A single tyrosine supplies the only aromatic ring in this binding site on an archaeal protein annotated as photosystem reaction center subunit H. It sits on a strand, in a surface that also offers isoleucines, glutamines and glycine-containing loops. The binder is a nanobody.

Target sequence: MIKMLDEISRFSNMQVYTNQGVQLGTVENVVLDVTNSKVDALYISGTNPILVEDSVNLNVPYRWIQAVGDIIILKYFPGKVALKKETEEKVEEE

Starting nanobody: EVQLVESGGGLVQPGGSLRLSCAASGREGLIKFMGWFRQAPGQEREFVALIGWRNDDQDYSDSAKGRFTISRDNAKNTVYLQMNSLKPEDTGVYFCAAMVNPSSGDNYWGQGTQVTVSS

Here is the predicted structure of the unmutated complex.
């Protein structure tokens, strides 16, 4: 019998895209809420400098995820993340 | 290099249906996923539906779930979006996207097809 559960290691190296289809980065690790036995966040590295100033690594809350297959689509991302300032909205191209 | 051509957009009344098509050509073997995104006037582009190129794993946005169906015809290198029970808020330009080698971050986009839902 194949269990319907999945391994946390499956998330490693998945590409992450914003709700607009822009590549955000790659999952490096998974942050767990061990008290409640659930995934709390994905730790994203190799972040896209268009979206993330200085390409800093990010924790993305798991609740922002829309789809998980061989790639991850977020349902929400605040546009542009800056180190010490509010995120600037990236202007989308048509 | 992948080229994508959308078709099937048009004007439809609320409650109506449309079927969008996206034909892929060029180096289709690179495709991992195909999907649909849409952009309404004055809004950012948003995810609608996704399907795997080698399997039928599918996912939908909350607004599409239950009304839209994504499918694939491998013989034609084409994906479809069947849109039922259309609402005015579904109005926008629908873009087909091909997600290829994820490590390079390359996405390919079509030019878009207009869908207008209006009385």
């Amino acid at each position: 019998m194949i269990k319907m559960l999945d391994e946390i290691s499956r998330f490693s190296n998945m590409q992450v895209y914003t709700n607009q289809g822009v590549q955000l980065g790659t999952v490096e690790n998974v942050v767990l809420d061990v008290t409640n036995s659930k995934v709390d966040a994905l730790y994203i590295s190799g972040t896209n400098p268009i979206l993330v100033e200085d390409s800093v690594n990010l924790n993305v809350p798991y609740r922002w995820i829309q789809a998980v297959g061989d790639i991850i689509i977020l349902k929400y991302f605040p546009g542009k993340v800056a180190l010490k300032k509010e995120t600037e909205e990236k202007v989308e191209e048509e | 290099e992948v080229q994508l051509v959308e078709s099937g957009g048009g004007l439809v009344q609320p409650g109506g249906s449309l079927r969008l098509s996206c034909a892929a050509s060029g180096r289709e073997g690179l495709i991992k996923f195909m999907g649909w995104f849409r952009q309404a006037p004055g809004q950012e582009r948003e995810f609608v539906a996704l399907i795997g190129w080698r399997n039928d794993d599918q996912d939908y946005s909350d607004s599409a779930k239950g009304r839209f169906t994504i499918s694939r015809d491998n013989a034609k290198n084409t994906v479809y979006l069947q849109m039922n029970s259309l609402k005015p808020e579904d109005t926008g330009v629908y873009f087909c996207a091909a997600m290829v080698n994820p490590s390079s971050g390359d996405n390919y986009w079509g030019q878009g097809t207009q869908v207008t839902v209006s009385s």

Nothing here is measured, as both structures and outcomes are computed predictions. Numbering runs sequentially along each chain and follows no antibody scheme.

In the starting model, the nanobody's framework residues Phe37, Glu44, Arg45, Phe47 and Trp109 gather around the target loop from Asn19 to Gly21. Its Phe33 in CDR1, Leu50 in CDR2 and Met99 in CDR3 converge on target Ile71, while more of CDR3 runs past target Gln15, Tyr17 and Gln23. This design is the first reference, the running best against which a trial is judged. Substitutions are always in the nanobody, and the contact partners named are always the target's.

The first trial puts phenylalanine in place of Gly105 and glutamine in place of Asn107, both in CDR3. The glycine backbone hydrogen-bonds to Gln23, while the asparagine rests against Tyr17 and bonds to the backbone of Gly21. The calculation disfavors the pair and finds no reliable pose. Glutamine's extra methylene may carry its amide past Gly21, although the two effects cannot be separated.

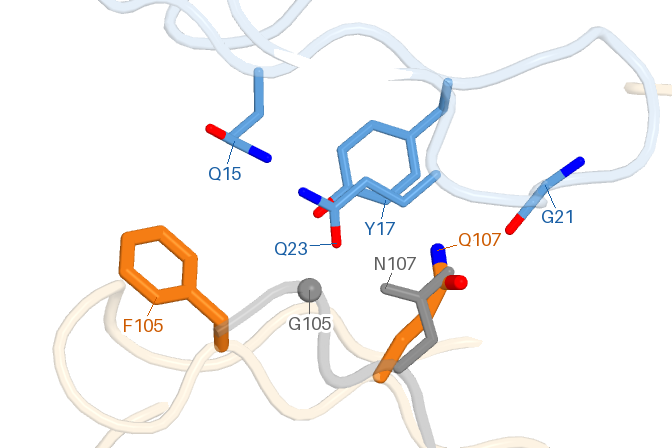
Phenylalanine in place of Gly105 and glutamine in place of Asn107, with old side chains gray, new ones orange, and target Gln15, Tyr17, Gly21 and Gln23 blue. Here and below, any dashes link polar atoms that lie close in one sampled model; only those that persist from model to model count as bonds in the text.

Next come tyrosine in place of Pro102, arginine in place of Gly105 and isoleucine in place of Asn107. The proline, also in CDR3, lies against Gln15 and hydrogen-bonds to it through its backbone. This variant ranks lower, and its placement is uncertain. Isoleucine has no side-chain group to bond with Gly21, and losing the proline ring may loosen the loop.

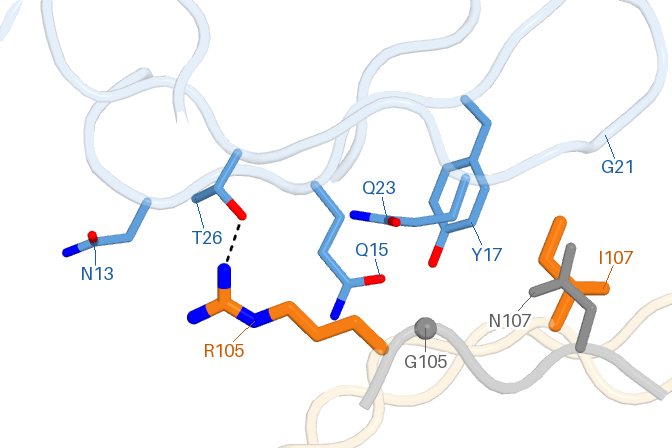
Arginine in place of Gly105 and isoleucine in place of Asn107, near target Tyr17, Gly21 and Gln23.

The same positions, facing Gln15, Gln23 and Tyr17, then receive aspartate in place of Pro102, tyrosine in place of Gly105 and glutamine in place of Asn107. By the model, this design is less likely to bind. No dependable contacts emerge, but the loop may be losing both proline's restraint and asparagine's short reach.

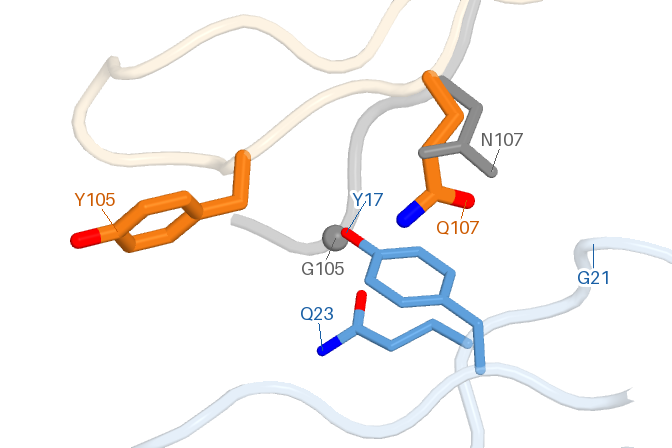
Tyrosine in place of Gly105 and glutamine in place of Asn107, with target Tyr17, Gly21 and Gln23.

The fourth trial has isoleucine in place of Ser103 and leucine in place of Asp106, CDR3 residues that only graze Gln15 and Gln23, respectively. It is disfavored, with no settled pose. Hydrophobic side chains here would plausibly remain in water with little to bury against.

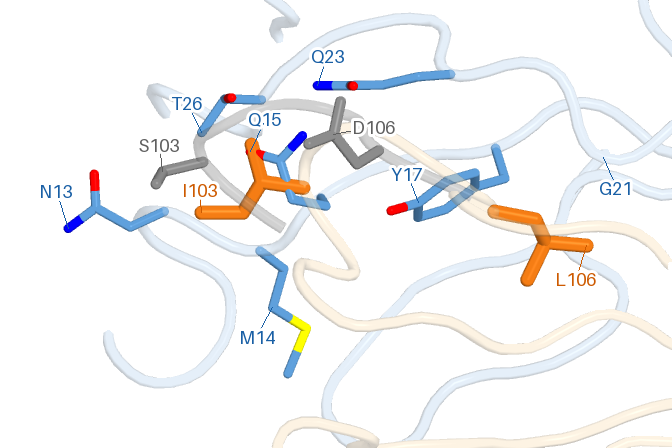
Isoleucine in place of Ser103 and leucine in place of Asp106, with target Gln15, Tyr17 and Gln23.

Those glancing contacts are varied again, with valine in place of Ser103 and glutamine in place of Asp106. The result ranks below the reference and cannot be placed confidently. Valine, like isoleucine, branches close to the backbone and might hinder the turn, though both trials also remove the aspartate.

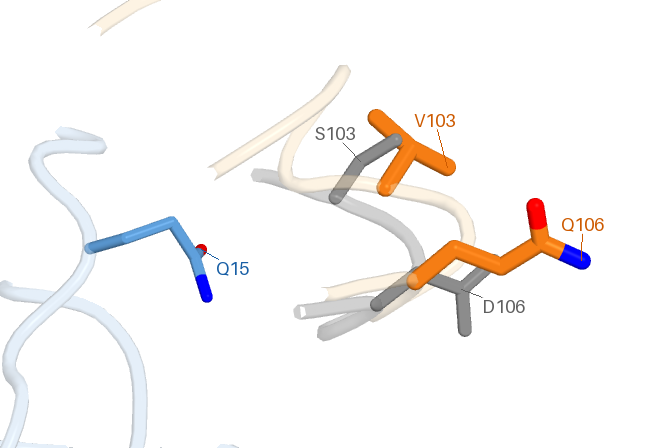
Valine in place of Ser103 and glutamine in place of Asp106, with target Gln15.

Glutamate in place of Pro102 and proline in place of Ser104 move the loop's proline from its Gln15 contact to a position that just brushes Gln23. The model finds binding less likely and offers no clear geometry. Proline restricts the backbone wherever it sits, so moving it could reshape CDR3.

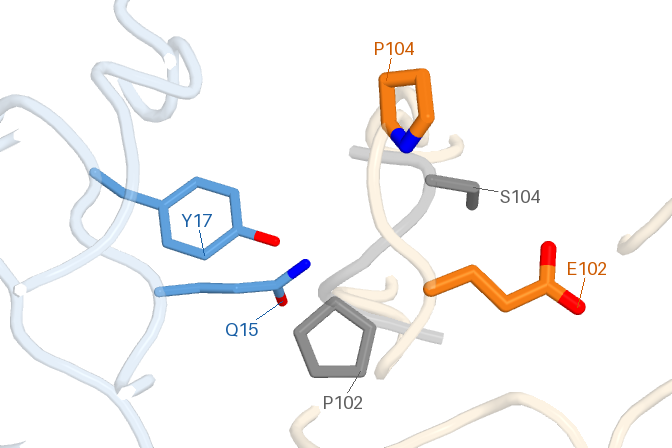
Glutamate in place of Pro102 and proline in place of Ser104, with target Gln15 and Tyr17.

The seventh trial combines arginine in place of Ser103, threonine in place of Ser104 and glutamine in place of Asn107. The serines hardly reach the target, whereas the asparagine engages Tyr17 and Gly21. The combination ranks lower, its pose unresolved. The longer amide is again a suspect, but added bulk in the turn could also matter.

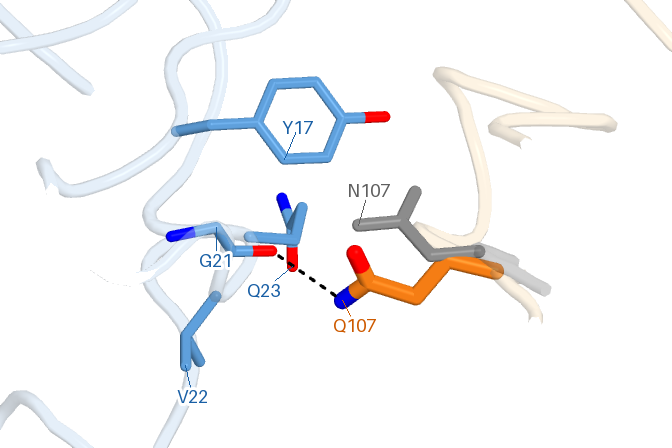
Glutamine in place of Asn107, beside target Tyr17, Gly21, Val22 and Gln23.

Glycine in place of Asp56, a CDR2 residue with no steady partner, is tried with lysine in place of Met99 and glutamine in place of Asn107. The methionine leans on Ile71 and Ile73. This set is disfavored by the calculation and yields no trustworthy pose. A charge near two isoleucines could be costly in this arrangement, but the other substitutions might equally be responsible.

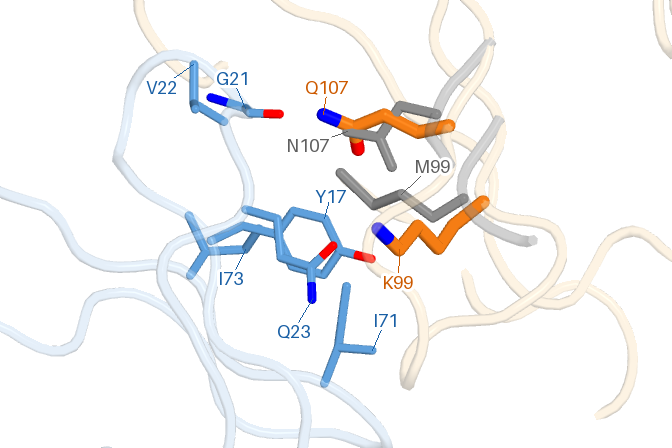
Lysine in place of Met99 and glutamine in place of Asn107, with target Tyr17, Gly21, Ile71 and Ile73.

The ninth trial puts serine in place of Pro102 and tyrosine in place of Gly105, whose backbones bond to Gln15 and Gln23. It ranks lower, without a convincing placement. Keeping Asn107 is evidently not sufficient, and a more flexible serine may present the backbone less well to Gln15.

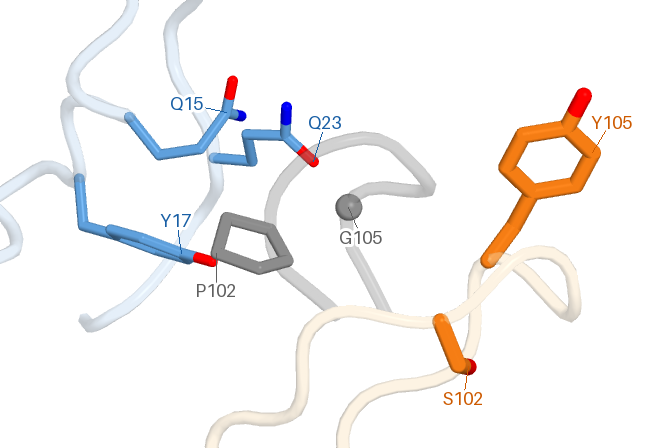
Serine in place of Pro102 and tyrosine in place of Gly105, near target Gln15, Tyr17 and Gln23.

Methionine in place of Pro102 and aspartate in place of Asn107 alter the contacts with Gln15, Tyr17 and Gly21. Predicted binding becomes less likely, and the pose is indefinite. Aspartate keeps asparagine's size but cannot donate a side-chain hydrogen bond to a backbone carbonyl, which may compound the loss of proline.

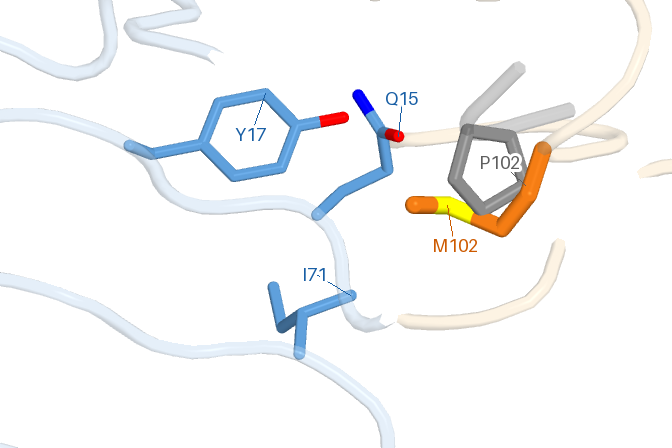
Methionine in place of Pro102, with target Gln15, Tyr17 and Ile71.

The eleventh trial shrinks side chains that touch Ile71, Gln15 and Tyr17, with threonine in place of Leu50, alanine in place of Pro102 and glycine in place of Asn107. The calculation disfavors it. There is no reliable complex to inspect, but lost packing surface is a reasonable inference.

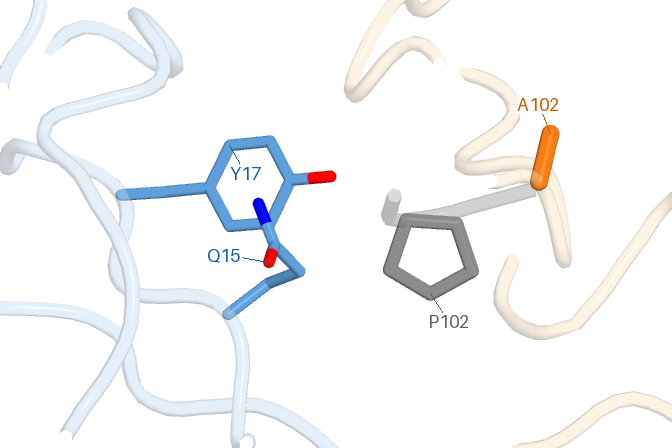
Alanine in place of Pro102, beside target Gln15 and Tyr17.

Leucine in place of Pro102, isoleucine in place of Gly105 and glutamine in place of Asn107 return to the hydrogen bonds with Gln15, Gln23 and Gly21. The variant ranks below the starting design, which is still the reference, and finds no secure seat. Hydrophobic bulk probably cannot make up for a disturbed loop shape.

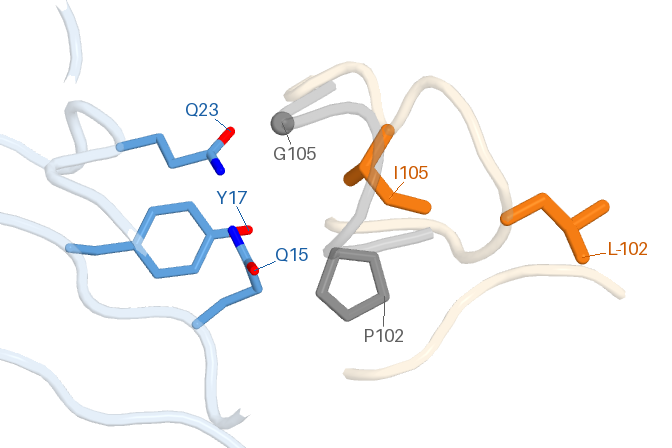
Leucine in place of Pro102 and isoleucine in place of Gly105, with target Gln15, Tyr17 and Gln23.

The thirteenth trial pairs leucine in place of Phe33, whose ring covers Asp70 and Ile71, with asparagine in place of Asp106, which skims Gln23. The model rates it less likely to bind and leaves its orientation in doubt. The smaller leucine may cover Ile71 poorly, though the charge change is not tested separately.

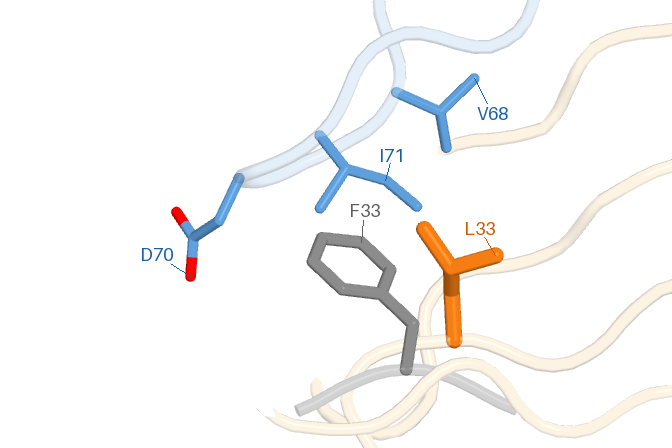
Leucine in place of Phe33, with target Val68, Asp70 and Ile71.

Serine in place of Asp57, which has no steady contact from CDR2, comes with phenylalanine in place of Gly105, the backbone partner of Gln23. The calculation favors this pair, and it becomes the reference. The pose shifts, and Phe105 lies against Gln23, Thr47, Asn48 and Pro49, while Ser57 lightly touches Gly69 and Asp70. Nanobody Asn55 gains a hydrogen bond to Asp70. In exchange, Phe47 loses its packing on Asn19, Tyr60 its backbone bond to Gln66, and Met99 its contact with Ile71.

The ring probably helps by reaching another target loop, where proline offers a good surface for an aromatic, and removing Asp57 may ease repulsion from Asp70. The same phenylalanine was present in the first trial, so its context matters: keeping Asn107, adding Ser57, or both.

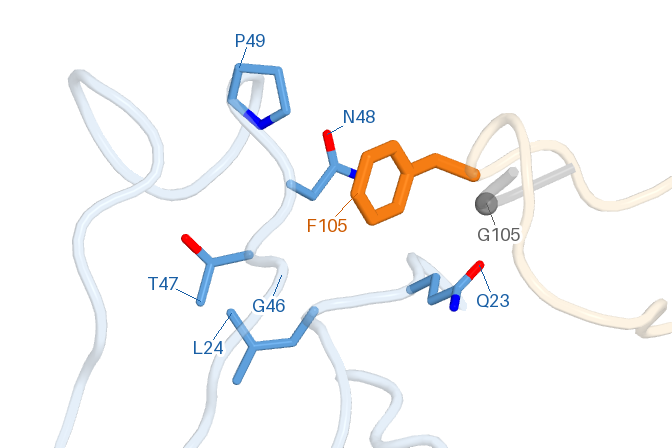
Phenylalanine in place of Gly105, with target Gln23, Thr47, Asn48 and Pro49.

The fifteenth trial introduces tryptophan in place of Val100, serine in place of Phe105 and lysine in place of Asn107. In the shifted pose, the valine backbone in CDR3 bonds to Gln15, the phenylalanine reaches Pro49 and its neighbors, and the asparagine still holds Gly21. This design ranks far lower, with no credible pose. Removing both the ring and the amide likely strips CDR3 of important anchors, and tryptophan may crowd what remains.

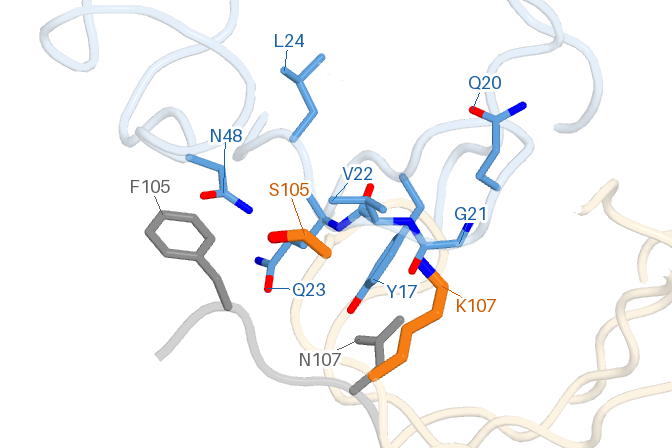
Serine in place of Phe105 and lysine in place of Asn107, with target Tyr17, Gly21, Gln23 and Asn48.

Threonine in place of Gly52 and serine in place of Asn55, both in CDR2, are then combined with lysine in place of Met99. The glycine has no steady partner, the asparagine bonds to Asp70, and the methionine now rests on Tyr17. By the model, the variant is more likely to bind, and all three substitutions carry forward.

Thr52 presses against Asp70 and hydrogen-bonds to it, while Ser55 preserves the bond that asparagine made. Lys99 keeps the Tyr17 contact and adds a hydrogen bond to Gln23. Elsewhere, nanobody Phe33 trades Asp70 for Tyr17, Leu50 gains Ile73, and Pro102 stops packing against Gln15. Small hydroxyl donors suit a carboxylate, and lysine can lay its methylenes on a ring while its tip bonds to an amide, so either feature could explain the gain. Lys99 also appeared in the disfavored eighth trial, with other companions and before the pose shifted.

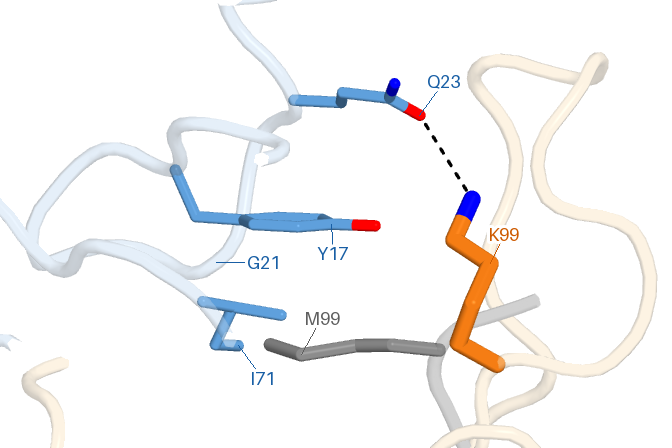
Lysine in place of Met99, with target Tyr17, Gly21, Gln23 and Ile71.

The seventeenth trial puts phenylalanine in place of Lys32 in CDR1, lysine in place of Ser104 and lysine in place of Asp106. Lys32 only brushes Gln15, Ser104 grazes Gln23, and Asp106 by now has no steady contact. The design ranks higher and takes over as the reference. Phe32 settles against Ile71, Lys106 lies along Glu94, and Lys104 makes slight contact with Gln23 and Glu94. The Pro102 backbone also gains a bond to Gln23. Fuller burial of Ile71 and attraction to the target's acidic tail are both plausible causes, although Glu94 ends the chain and may be mobile.

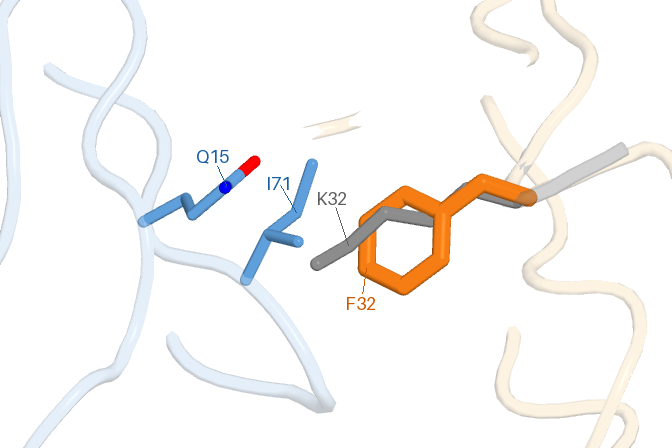
Phenylalanine in place of Lys32, with target Gln15 and Ile71.

Leucine then goes in place of each of Phe32, Ser57 and Ser103. The ring sits on Ile71, Ser57 just reaches Gly69 and Asp70, and Ser103 skims Gln15. The calculation strongly disfavors the set and cannot position it reliably. Leucine may cover Ile71 less fully than phenylalanine, while the serine positions may lack room or a nonpolar partner for it.

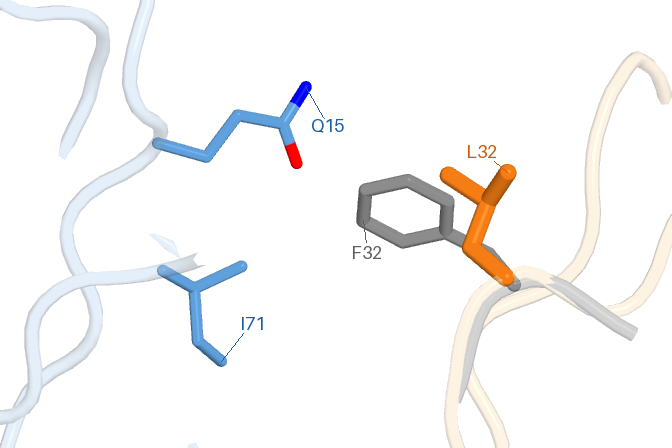
Leucine in place of Phe32, with target Gln15 and Ile71.

The nineteenth trial has tryptophan in place of Phe33, glycine in place of Leu50 and lysine in place of Ser103. Phe33 spans Tyr17 and Ile71, Leu50 touches Ile71 and Ile73, and Ser103 sits at the edge of Gln15. The model judges this design much less likely to bind, with no well-defined complex. Glycine probably leaves a cavity over the isoleucines that the larger ring cannot fill from its own position.

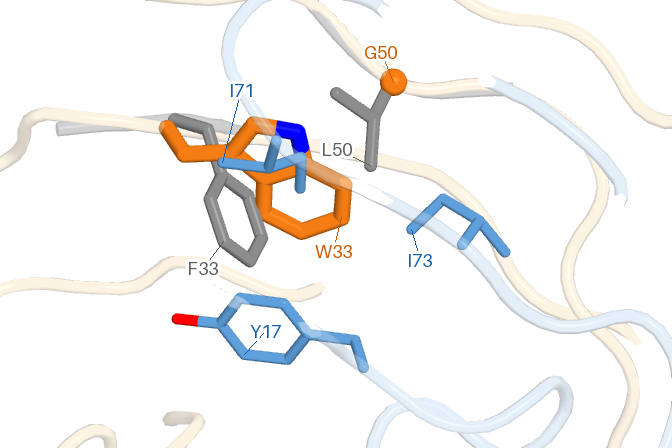
Tryptophan in place of Phe33 and glycine in place of Leu50, with target Tyr17, Ile71 and Ile73.

The best design overall comes from the seventeenth trial and carries Phe32, Thr52, Ser55, Ser57, Lys99, Lys104, Phe105 and Lys106. It ranks far higher than the start, and its interface is predicted with moderate confidence.

Final nanobody: EVQLVESGGGLVQPGGSLRLSCAASGREGLIFFMGWFRQAPGQEREFVALITWRSDSQDYSDSAKGRFTISRDNAKNTVYLQMNSLKPEDTGVYFCAAKVNPSKFKNYWGQGTQVTVSS

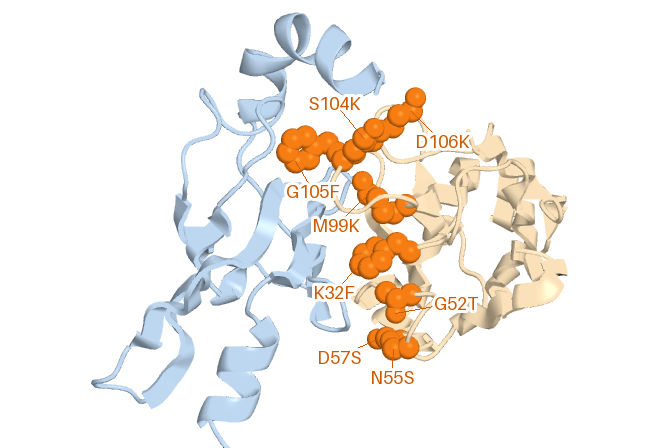
The final complex, with the target pale blue, the nanobody pale orange and side chains that differ from the start as orange spheres.

Against this target, the predictions favor a nonpolar cover over Ile71 and Ile73, supplied by the nanobody's Phe32, Phe33, Phe47 and Leu50, beside a framework grip on the target's Asn19 to Gly21 loop. They favor an aromatic ring at binder position 105 reaching target Thr47 to Pro49, and a long side chain with a donor tip at position 99, crossing target Tyr17 to Gln23. Target Asp70 is best met in these models by small hydroxyl residues at binder positions 52, 55 and 57, and the acidic tail by lysines at 104 and 106.

The predictions also favor keeping the nanobody's Pro102 and Asn107, which hydrogen-bond to target Gln15, Gln23 and Gly21, since every variant replacing either ranks lower. Because substitutions always come in groups, each of these assignments remains an inference. On that evidence, the things to avoid in the binder are lengthening or removing the amide at 107, enlarging Ser103, and shrinking the nonpolar side chains at 32, 33, 50 and 105.